# Editing a nanobody against a Spirochaetota phosphoesterase

The target is a phosphoesterase from Spirochaetota.

Target sequence: MKIGILSDTHNNIEVTKKAIGIFIENKVDLIVHAGDITSPRMLRLFKGLECKFVLGNGDIDVEDLNAESQKLGFGNIENSCIFTTGDKKIIVFHGYDVPQFRRALASGEFNYVIKGHTHFFENYVSNKSRVINPGSLYGTEEFSVAILDTESGRVQRIVIEPE

Starting nanobody, numbered sequentially along the chain: EVQLVESGGGLVQPGGSLRLSCAASGFSIGLYYPYWVRQAPGKGLEWVSEIRGSESDKKYPQSVRGRFTISRDNAKNTLYLQMNSLRPEDTAVYYCAKPELDFDSDDDDEETLVRGQGTLVTVSS

Modelled complex:
Amino acid sequence: MKIGILSDTHNNIEVTKKAIGIFIENKVDLIVHAGDITSPRMLRLFKGLECKFVLGNGDIDVEDLNAESQKLGFGNIENSCIFTTGDKKIIVFHGYDVPQFRRALASGEFNYVIKGHTHFFENYVSNKSRVINPGSLYGTEEFSVAILDTESGRVQRIVIEPE
Amino acid sequence: EVQLVESGGGLVQPGGSLRLSCAASGFSIGLYYPYWVRQAPGKGLEWVSEIRGSESDKKYPQSVRGRFTISRDNAKNTLYLQMNSLRPEDTAVYYCAKPELDFDSDDDDEETLVRGQGTLVTVSS
């Protein structure tokens, strides 16, 4: 399975549209947004796509986000999301809850830990888990997303040029 | 380039079965909420089935429920429609479809679809 990973979009609508286009061109099977969505308009960009979302620390108006998410068929957006593909177990959270992040790593339970928050691209192994941060689409000099091949564990960073 | 190609239509007797296929190219069939529609002679488009992410997210109108089953094989990038207990009123051109991405839409009622050329199913004695 190929997972397109983005995070910290903070209402950068035009760069996020480019990111979705790149995921489609790369034949991604699922999109994961690791938090700091900030607005219902950002969610609408993902209409009709297979997506998983989590809340970040910048997602303050949770009722408005959940109302739009329900309308789009994504259900309620939780603070974390756990799912399996093949024999791989994946947890997604934004990463601002440091005790949660530490518990996920200490458990050794997850093949992949997907996060955001720091706005830096990360790809490393800690206690048998591969930790992935796609980088940010807001507030940094360099915007990036990631593509994870869950079978191989390969992570591809893709830098997105603003207009 | 994005393409959808339907196949598997034909002539079948009432009570018979057919399996329709839709080959997708230029995108992953797993990324979208793909669906089947049909158009009977002289009628508008009728929504026949939809699949989302998991096997539990399959939806059907009353007219086909219990007789038709949607499925997909992401490895083959292919959507399927298994049609059982076919009736003369199932005669139509069948299309697989996906939504057109519309980043500027604020309304969920006016959906633009991308579809193939269709495959004709005729149910007749």

Every structure and binding outcome described here is a computational prediction, not a measurement.

## 1. Positions 33, 103 and 107

The first variant has phenylalanine in place of Tyr33 in CDR1 and, in CDR3, isoleucine in place of Phe103 and serine in place of Asp107. Predicted affinity falls relative to the starting nanobody, which remains the incumbent, the best design so far.

In the incumbent, Tyr33 lies along target residues Gly48 to Glu50, Phe103 rests on the target's Lys17, Ile20 and Leu45, and Asp107 makes only glancing contact. The variant cannot be placed reliably, so the cause of the loss stays open.

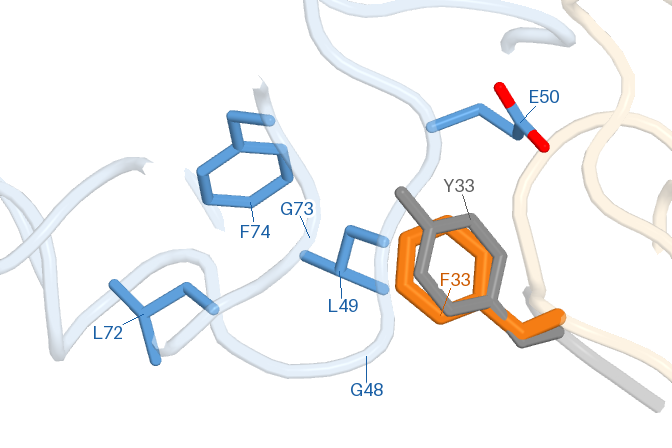
Phenylalanine (orange) in place of Tyr33 (gray), with target residues including Gly48, Leu49 and Glu50 (blue). In every panel, a dashed line is a polar contact in that particular model; some don't hold up in repeat predictions, and the text doesn't count them.

## 2. Positions 31 and 106

With phenylalanine in place of Leu31 in CDR1 and glutamate in place of Asp106 in CDR3, predicted affinity falls. Neither edit is kept.

Leu31 nestles among the target's Asp29, Leu30, Ile31 and Leu49, whereas Asp106 has no lasting partner. A rigid ring may fit poorly where leucine sits, though the variant yields no trustworthy pose to confirm this.

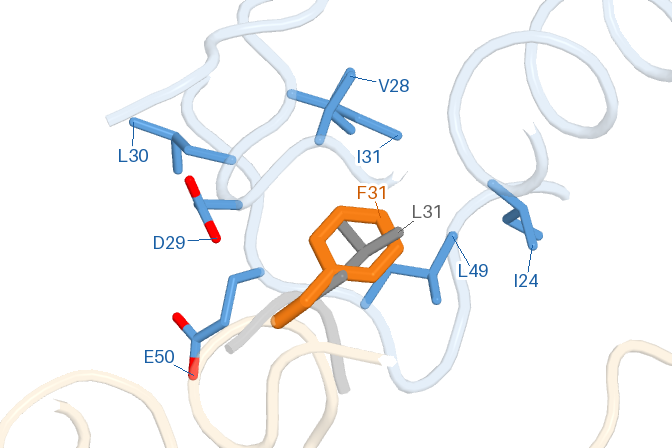
Phenylalanine in place of Leu31, with target residues Asp29, Leu30, Ile31 and Leu49.

## 3. Positions 26 and 28

CDR1 takes methionine in place of Gly26 and aspartate in place of Ser28. Predicted affinity falls sharply, and the incumbent stands.

Gly26 only grazes the target, but Ser28 sits against the target's Lys27 and hydrogen-bonds to its Asp29. An aspartate here could repel Asp29, although the paired edit and an uncertain pose leave that unproven.

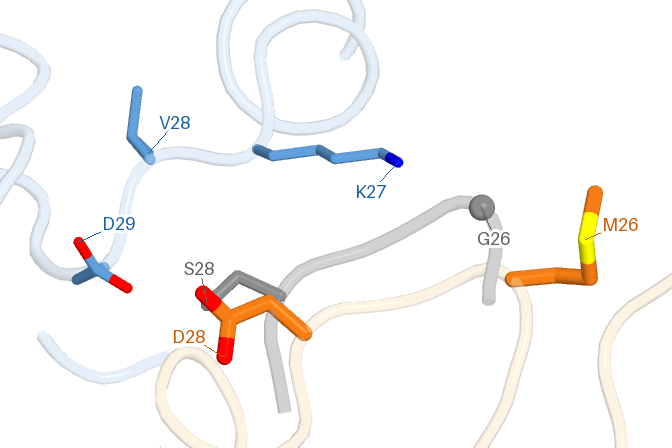
Aspartate in place of Ser28 and methionine in place of Gly26, with target residues Lys27, Val28 and Asp29.

## 4. Position 105

Proline in place of Ser105, in CDR3, leaves predicted affinity about level, so the serine stays.

Serine just brushes the target's Arg44. Proline makes a backbone hydrogen bond to that residue and leans on the target's Arg41 and Leu45, while the binder's Asp106 gains a salt bridge to Arg41. The contacts do not explain why these additions bring no benefit.

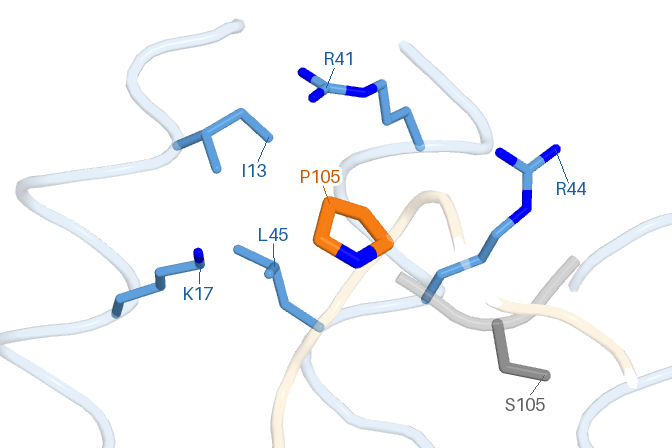
Proline in place of Ser105, with target residues Arg41, Arg44 and Leu45 and the old binder overlaid on the new pose.

## 5. Position 32

This variant puts phenylalanine in place of Tyr32 in CDR1. Predicted affinity rises, making it the new incumbent.

Tyrosine contacts the target's Leu49, and phenylalanine reaches the target's Ile24 as well. The edit removes only a hydroxyl, which probably lets the ring settle against these nonpolar side chains without burying a polar group.

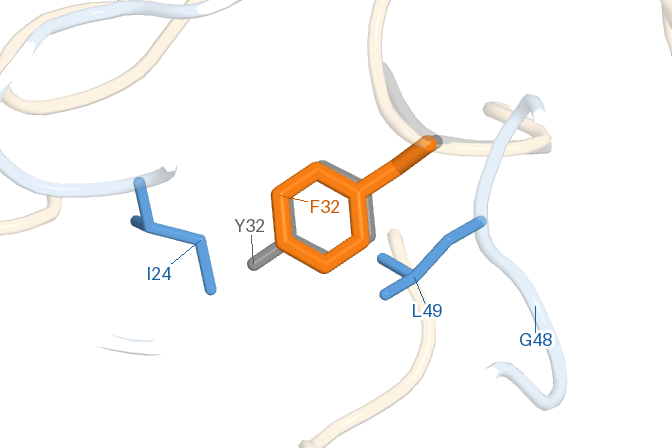
Phenylalanine in place of Tyr32, with target residues Ile24, Gly48 and Leu49.

## 6. Positions 33, 99 and 112

Phenylalanine in place of Tyr33 now comes with leucine in place of Pro99 and glutamate in place of Thr112, both in CDR3. Predicted affinity rises, and all three edits carry forward.

Phe33 gives up tyrosine's hydrogen bond to the backbone of the target's Leu49, but keeps the backbone pairing with Gly48 and adds contact with the target's Phe74. Leu99 makes marginal contact and Glu112 none that lasts. Elsewhere, the binder's Asp107 gains a salt bridge to the target's Lys71 while nearing its like-charged Glu68. The new aromatic contact may help, but no edit is isolated, and variant 1 shows the same phenylalanine faring differently in other company.

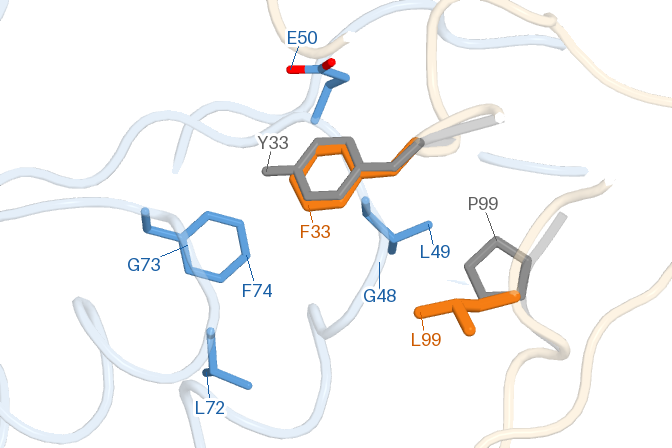
Phenylalanine in place of Tyr33 and leucine in place of Pro99, with target residues Gly48, Leu49, Glu50 and Phe74.

## 7. Positions 30, 31 and 32

CDR1 receives histidine in place of Gly30, tyrosine in place of Leu31 and asparagine in place of Phe32. A steep fall in predicted affinity rules the variant out.

Gly30 hardly meets the target, but Leu31 and Phe32 both cover the target's Ile24 and Leu49. Enlarging one and making the other polar plausibly spoils this hydrophobic fit, though there is no dependable pose to inspect.

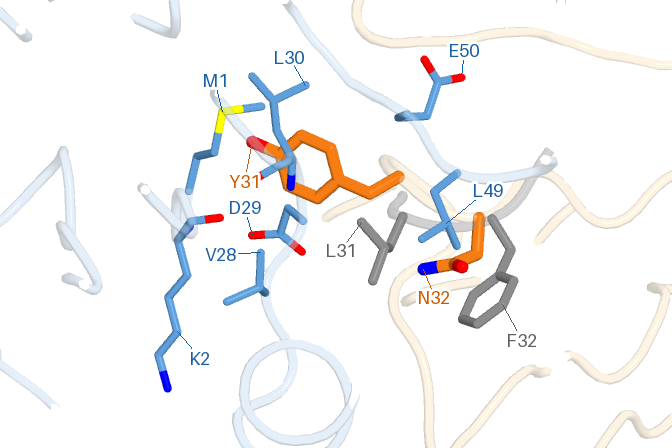
Tyrosine in place of Leu31 and asparagine in place of Phe32, overlaid on the earlier pose with target residues Val28, Asp29, Leu30 and Leu49.

## 8. Position 32

With leucine in place of Phe32, predicted affinity falls, so phenylalanine is retained.

Leucine still meets the target's Leu49 but misses Ile24. Other contacts go too: the binder's Ser28 with the target's Lys27, Phe33 with the target's Phe74, and the salt bridge from framework Arg72 to the target's Glu50. Hydrophobicity alone seems insufficient, and the ring's reach may help seat the whole loop.

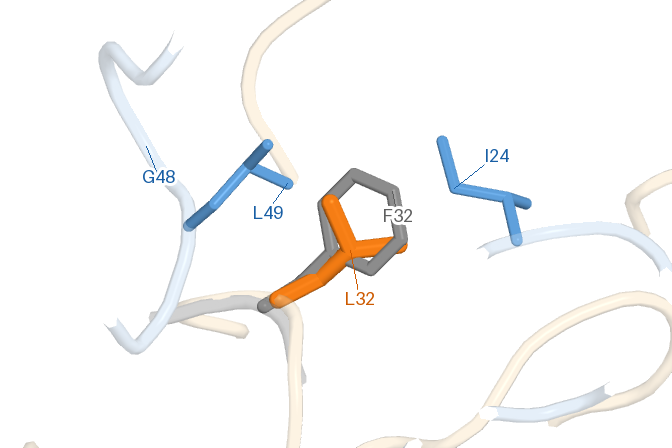
Leucine in place of Phe32, with target residues Ile24, Gly48 and Leu49.

## 9. Positions 34 and 111

The edits are methionine in place of Pro34 in CDR1 and aspartate in place of Glu111 in CDR3. Predicted affinity rises, and both join the incumbent.

Neither residue at position 34 steadily touches the target. Asp111 preserves glutamate's salt bridge to the target's Lys47, with less packing in this model. The contacts offer no clear reason for the gain, and an effect on loop shape is only a possibility.

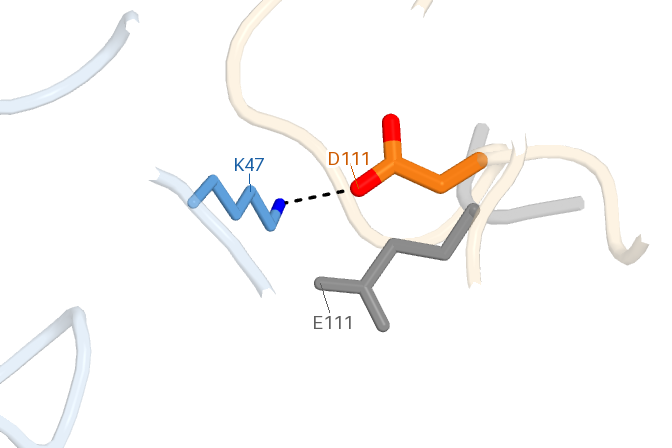
Aspartate in place of Glu111, with the target's Lys47.

## 10. Positions 33, 53 and 107

This variant combines arginine in place of Phe33, proline in place of Gly53 in CDR2, and glutamate in place of Asp107. Predicted affinity falls a long way, and the edits are dropped.

Arg33 holds the backbone pairing with the target's Gly48 and hydrogen-bonds to its Leu72 backbone, but loses the ring's contacts with Leu49, Glu50 and Phe74. Pro53, which has no amide hydrogen, touches the target's Glu50 without glycine's hydrogen bond, and the binder's Arg72 loses its salt bridge there. These losses apparently outweigh new salt bridges from Glu107 to the target's Arg44 and Lys71.

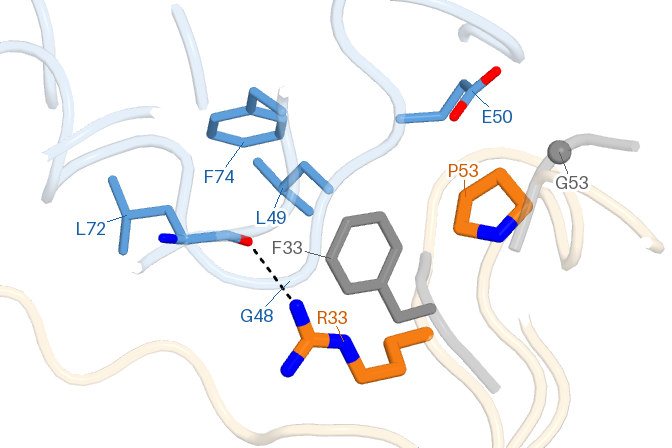
Arginine in place of Phe33 and proline in place of Gly53, with target residues Gly48, Glu50, Leu72 and Phe74.

## 11. Positions 32 and 107

Glutamine in place of Phe32 is paired with tryptophan in place of Asp107. Predicted affinity falls, leaving the incumbent unchanged.

Like leucine before it, Gln32 contacts the target's Leu49 but not Ile24. Trp107 spreads over the target's Arg44, Lys71 and Leu72. Variant 8 makes the missing ring at position 32 the likelier cause, though tryptophan's own effect is unknown.

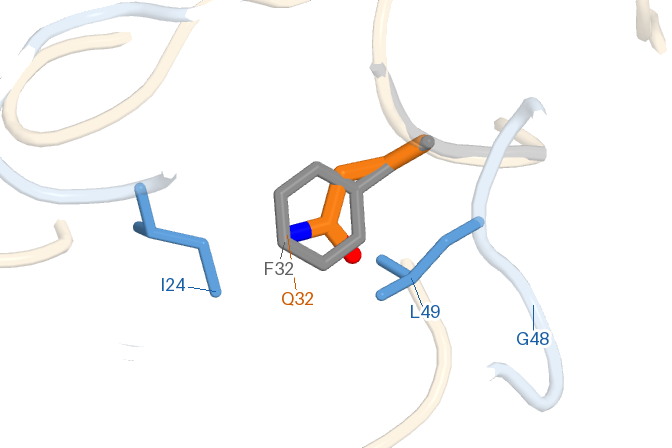
Glutamine in place of Phe32, with target residues Ile24, Gly48 and Leu49.

## 12. Positions 33, 99 and 103

With isoleucine in place of Phe33, asparagine in place of Leu99 and leucine in place of Phe103, predicted affinity falls heavily. None is adopted.

Ile33 retains only the target's Gly48, Asn99 lacks leucine's contact with the target's Lys47, and Leu103 stays by the target's Lys17 but leaves Ile20 and Leu45. Nonpolar packing thins at every edited site, so the cost may be shared.

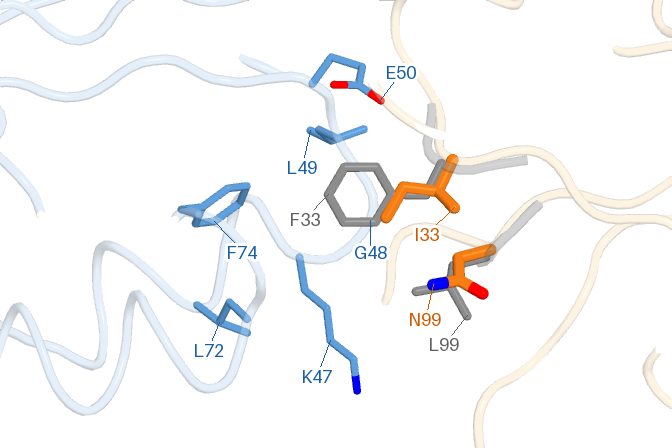
Isoleucine in place of Phe33 and asparagine in place of Leu99, with target residues Lys47, Gly48, Leu49 and Phe74.

## 13. Position 107

Serine in place of Asp107 makes no appreciable difference to predicted affinity, and the aspartate remains.

Asp107 lies near the target's negatively charged Glu68, while serine has no steady partner. Relieving that repulsion gains nothing, perhaps because water already screens the charges.

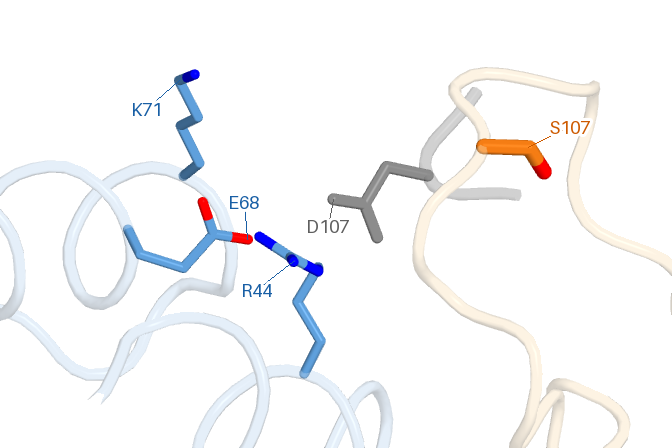
Serine in place of Asp107, with target residues Arg44, Glu68 and Lys71.

## 14. Positions 102 and 105

CDR3 takes valine in place of Asp102 and proline in place of Ser105. Predicted affinity rises, and this variant becomes the incumbent.

Neither old residue holds the target steadily. Val102 now lies against the target's Arg44, Leu45 and Lys47, and Pro105 against its Ile13, Arg41 and Leu45, with a backbone hydrogen bond to Arg44. The binder's Asp106 gains a salt bridge to Arg41, and Leu101 picks up the target's Ile20 as Phe103 stops packing there and on Lys17.

Nonpolar residues plausibly suit Leu45 and the hydrocarbon stems of its basic neighbors. Since proline alone changes little in variant 4, the gain may come from valine or the pair, though the background also differs.

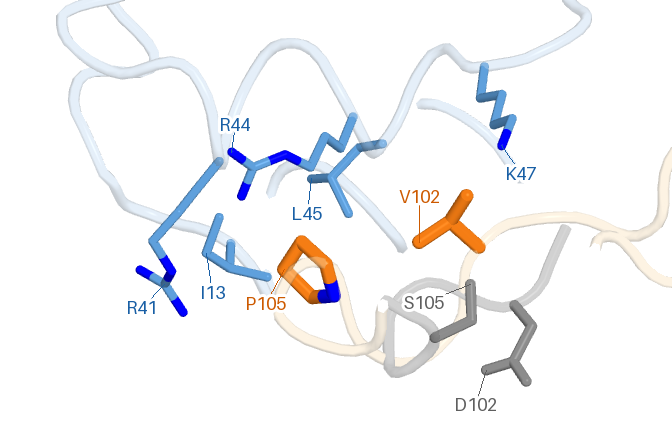
Valine in place of Asp102 and proline in place of Ser105, with target residues Arg41, Arg44, Leu45 and Lys47 and the old binder overlaid on the new pose.

## 15. Positions 26 and 53

With aspartate in place of Gly26 and phenylalanine in place of Gly53, predicted affinity holds roughly steady. The incumbent keeps both glycines.

Position 26 still only skims the target's Ile24 and Lys27. Phe53 rests on the target's Glu50 and, unlike proline, preserves the backbone hydrogen bond, which may be why its bulk is tolerated. The binder's Leu101 meanwhile loses contact with the target's Ile20.

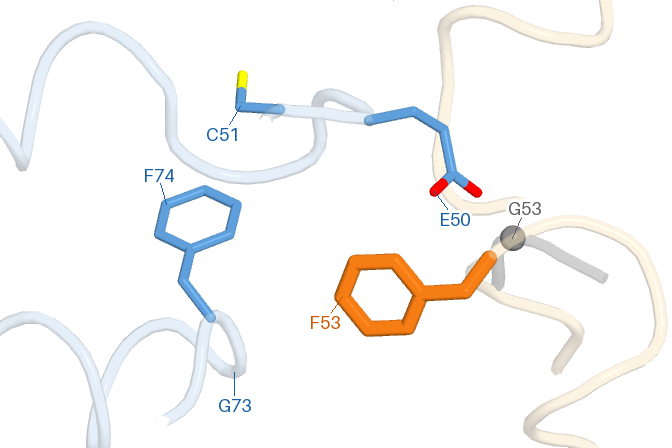
Phenylalanine in place of Gly53, with target residues Glu50, Cys51, Gly73 and Phe74.

## The resulting design

Variant 14 is the best overall, with a confidently modelled interface and predicted affinity far above the start. It accumulates the edits of variants 5, 6, 9 and 14.

Final sequence: EVQLVESGGGLVQPGGSLRLSCAASGFSIGLFFMYWVRQAPGKGLEWVSEIRGSESDKKYPQSVRGRFTISRDNAKNTLYLQMNSLRPEDTAVYYCAKLELVFDPDDDDEDELVRGQGTLVTVSS

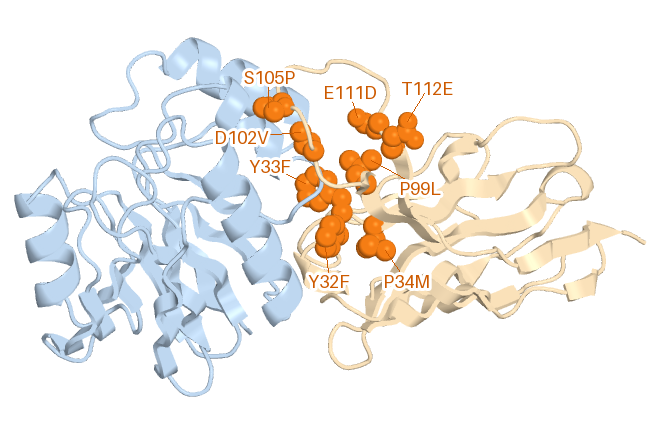
The final complex, with the target pale blue, the binder pale orange and side chains that differ from the start as orange spheres.

## What this target wants from a binder

In CDR1, the predictions favor a hydrophobic run of Leu31, Phe32 and Phe33 over the target's Ile24, Ile31, Leu49 and Phe74, secured by backbone pairing with its Gly48 and Glu50. The evidence is cleanest at position 32, where phenylalanine beats both tyrosine and leucine in single edits.

Around this core, they favor keeping Ser28 beside the target's Asp29, and both Arg72 and a backbone hydrogen bond from position 53 directed at the target's Glu50. In CDR3, the favored design sets nonpolar Leu99, Leu101, Val102 and Pro105 against the target's helices and adjoining loop, with acidic Asp106 and Asp111 facing the target's Arg41 and Lys47.

The predictions discourage losing the ring at position 32. On the weaker evidence of combined edits, they also discourage a nonaromatic residue at 33, an aromatic one at 31, aspartate at 28 and proline at 53. Position 107 appears to offer little, even when an edit there adds contacts.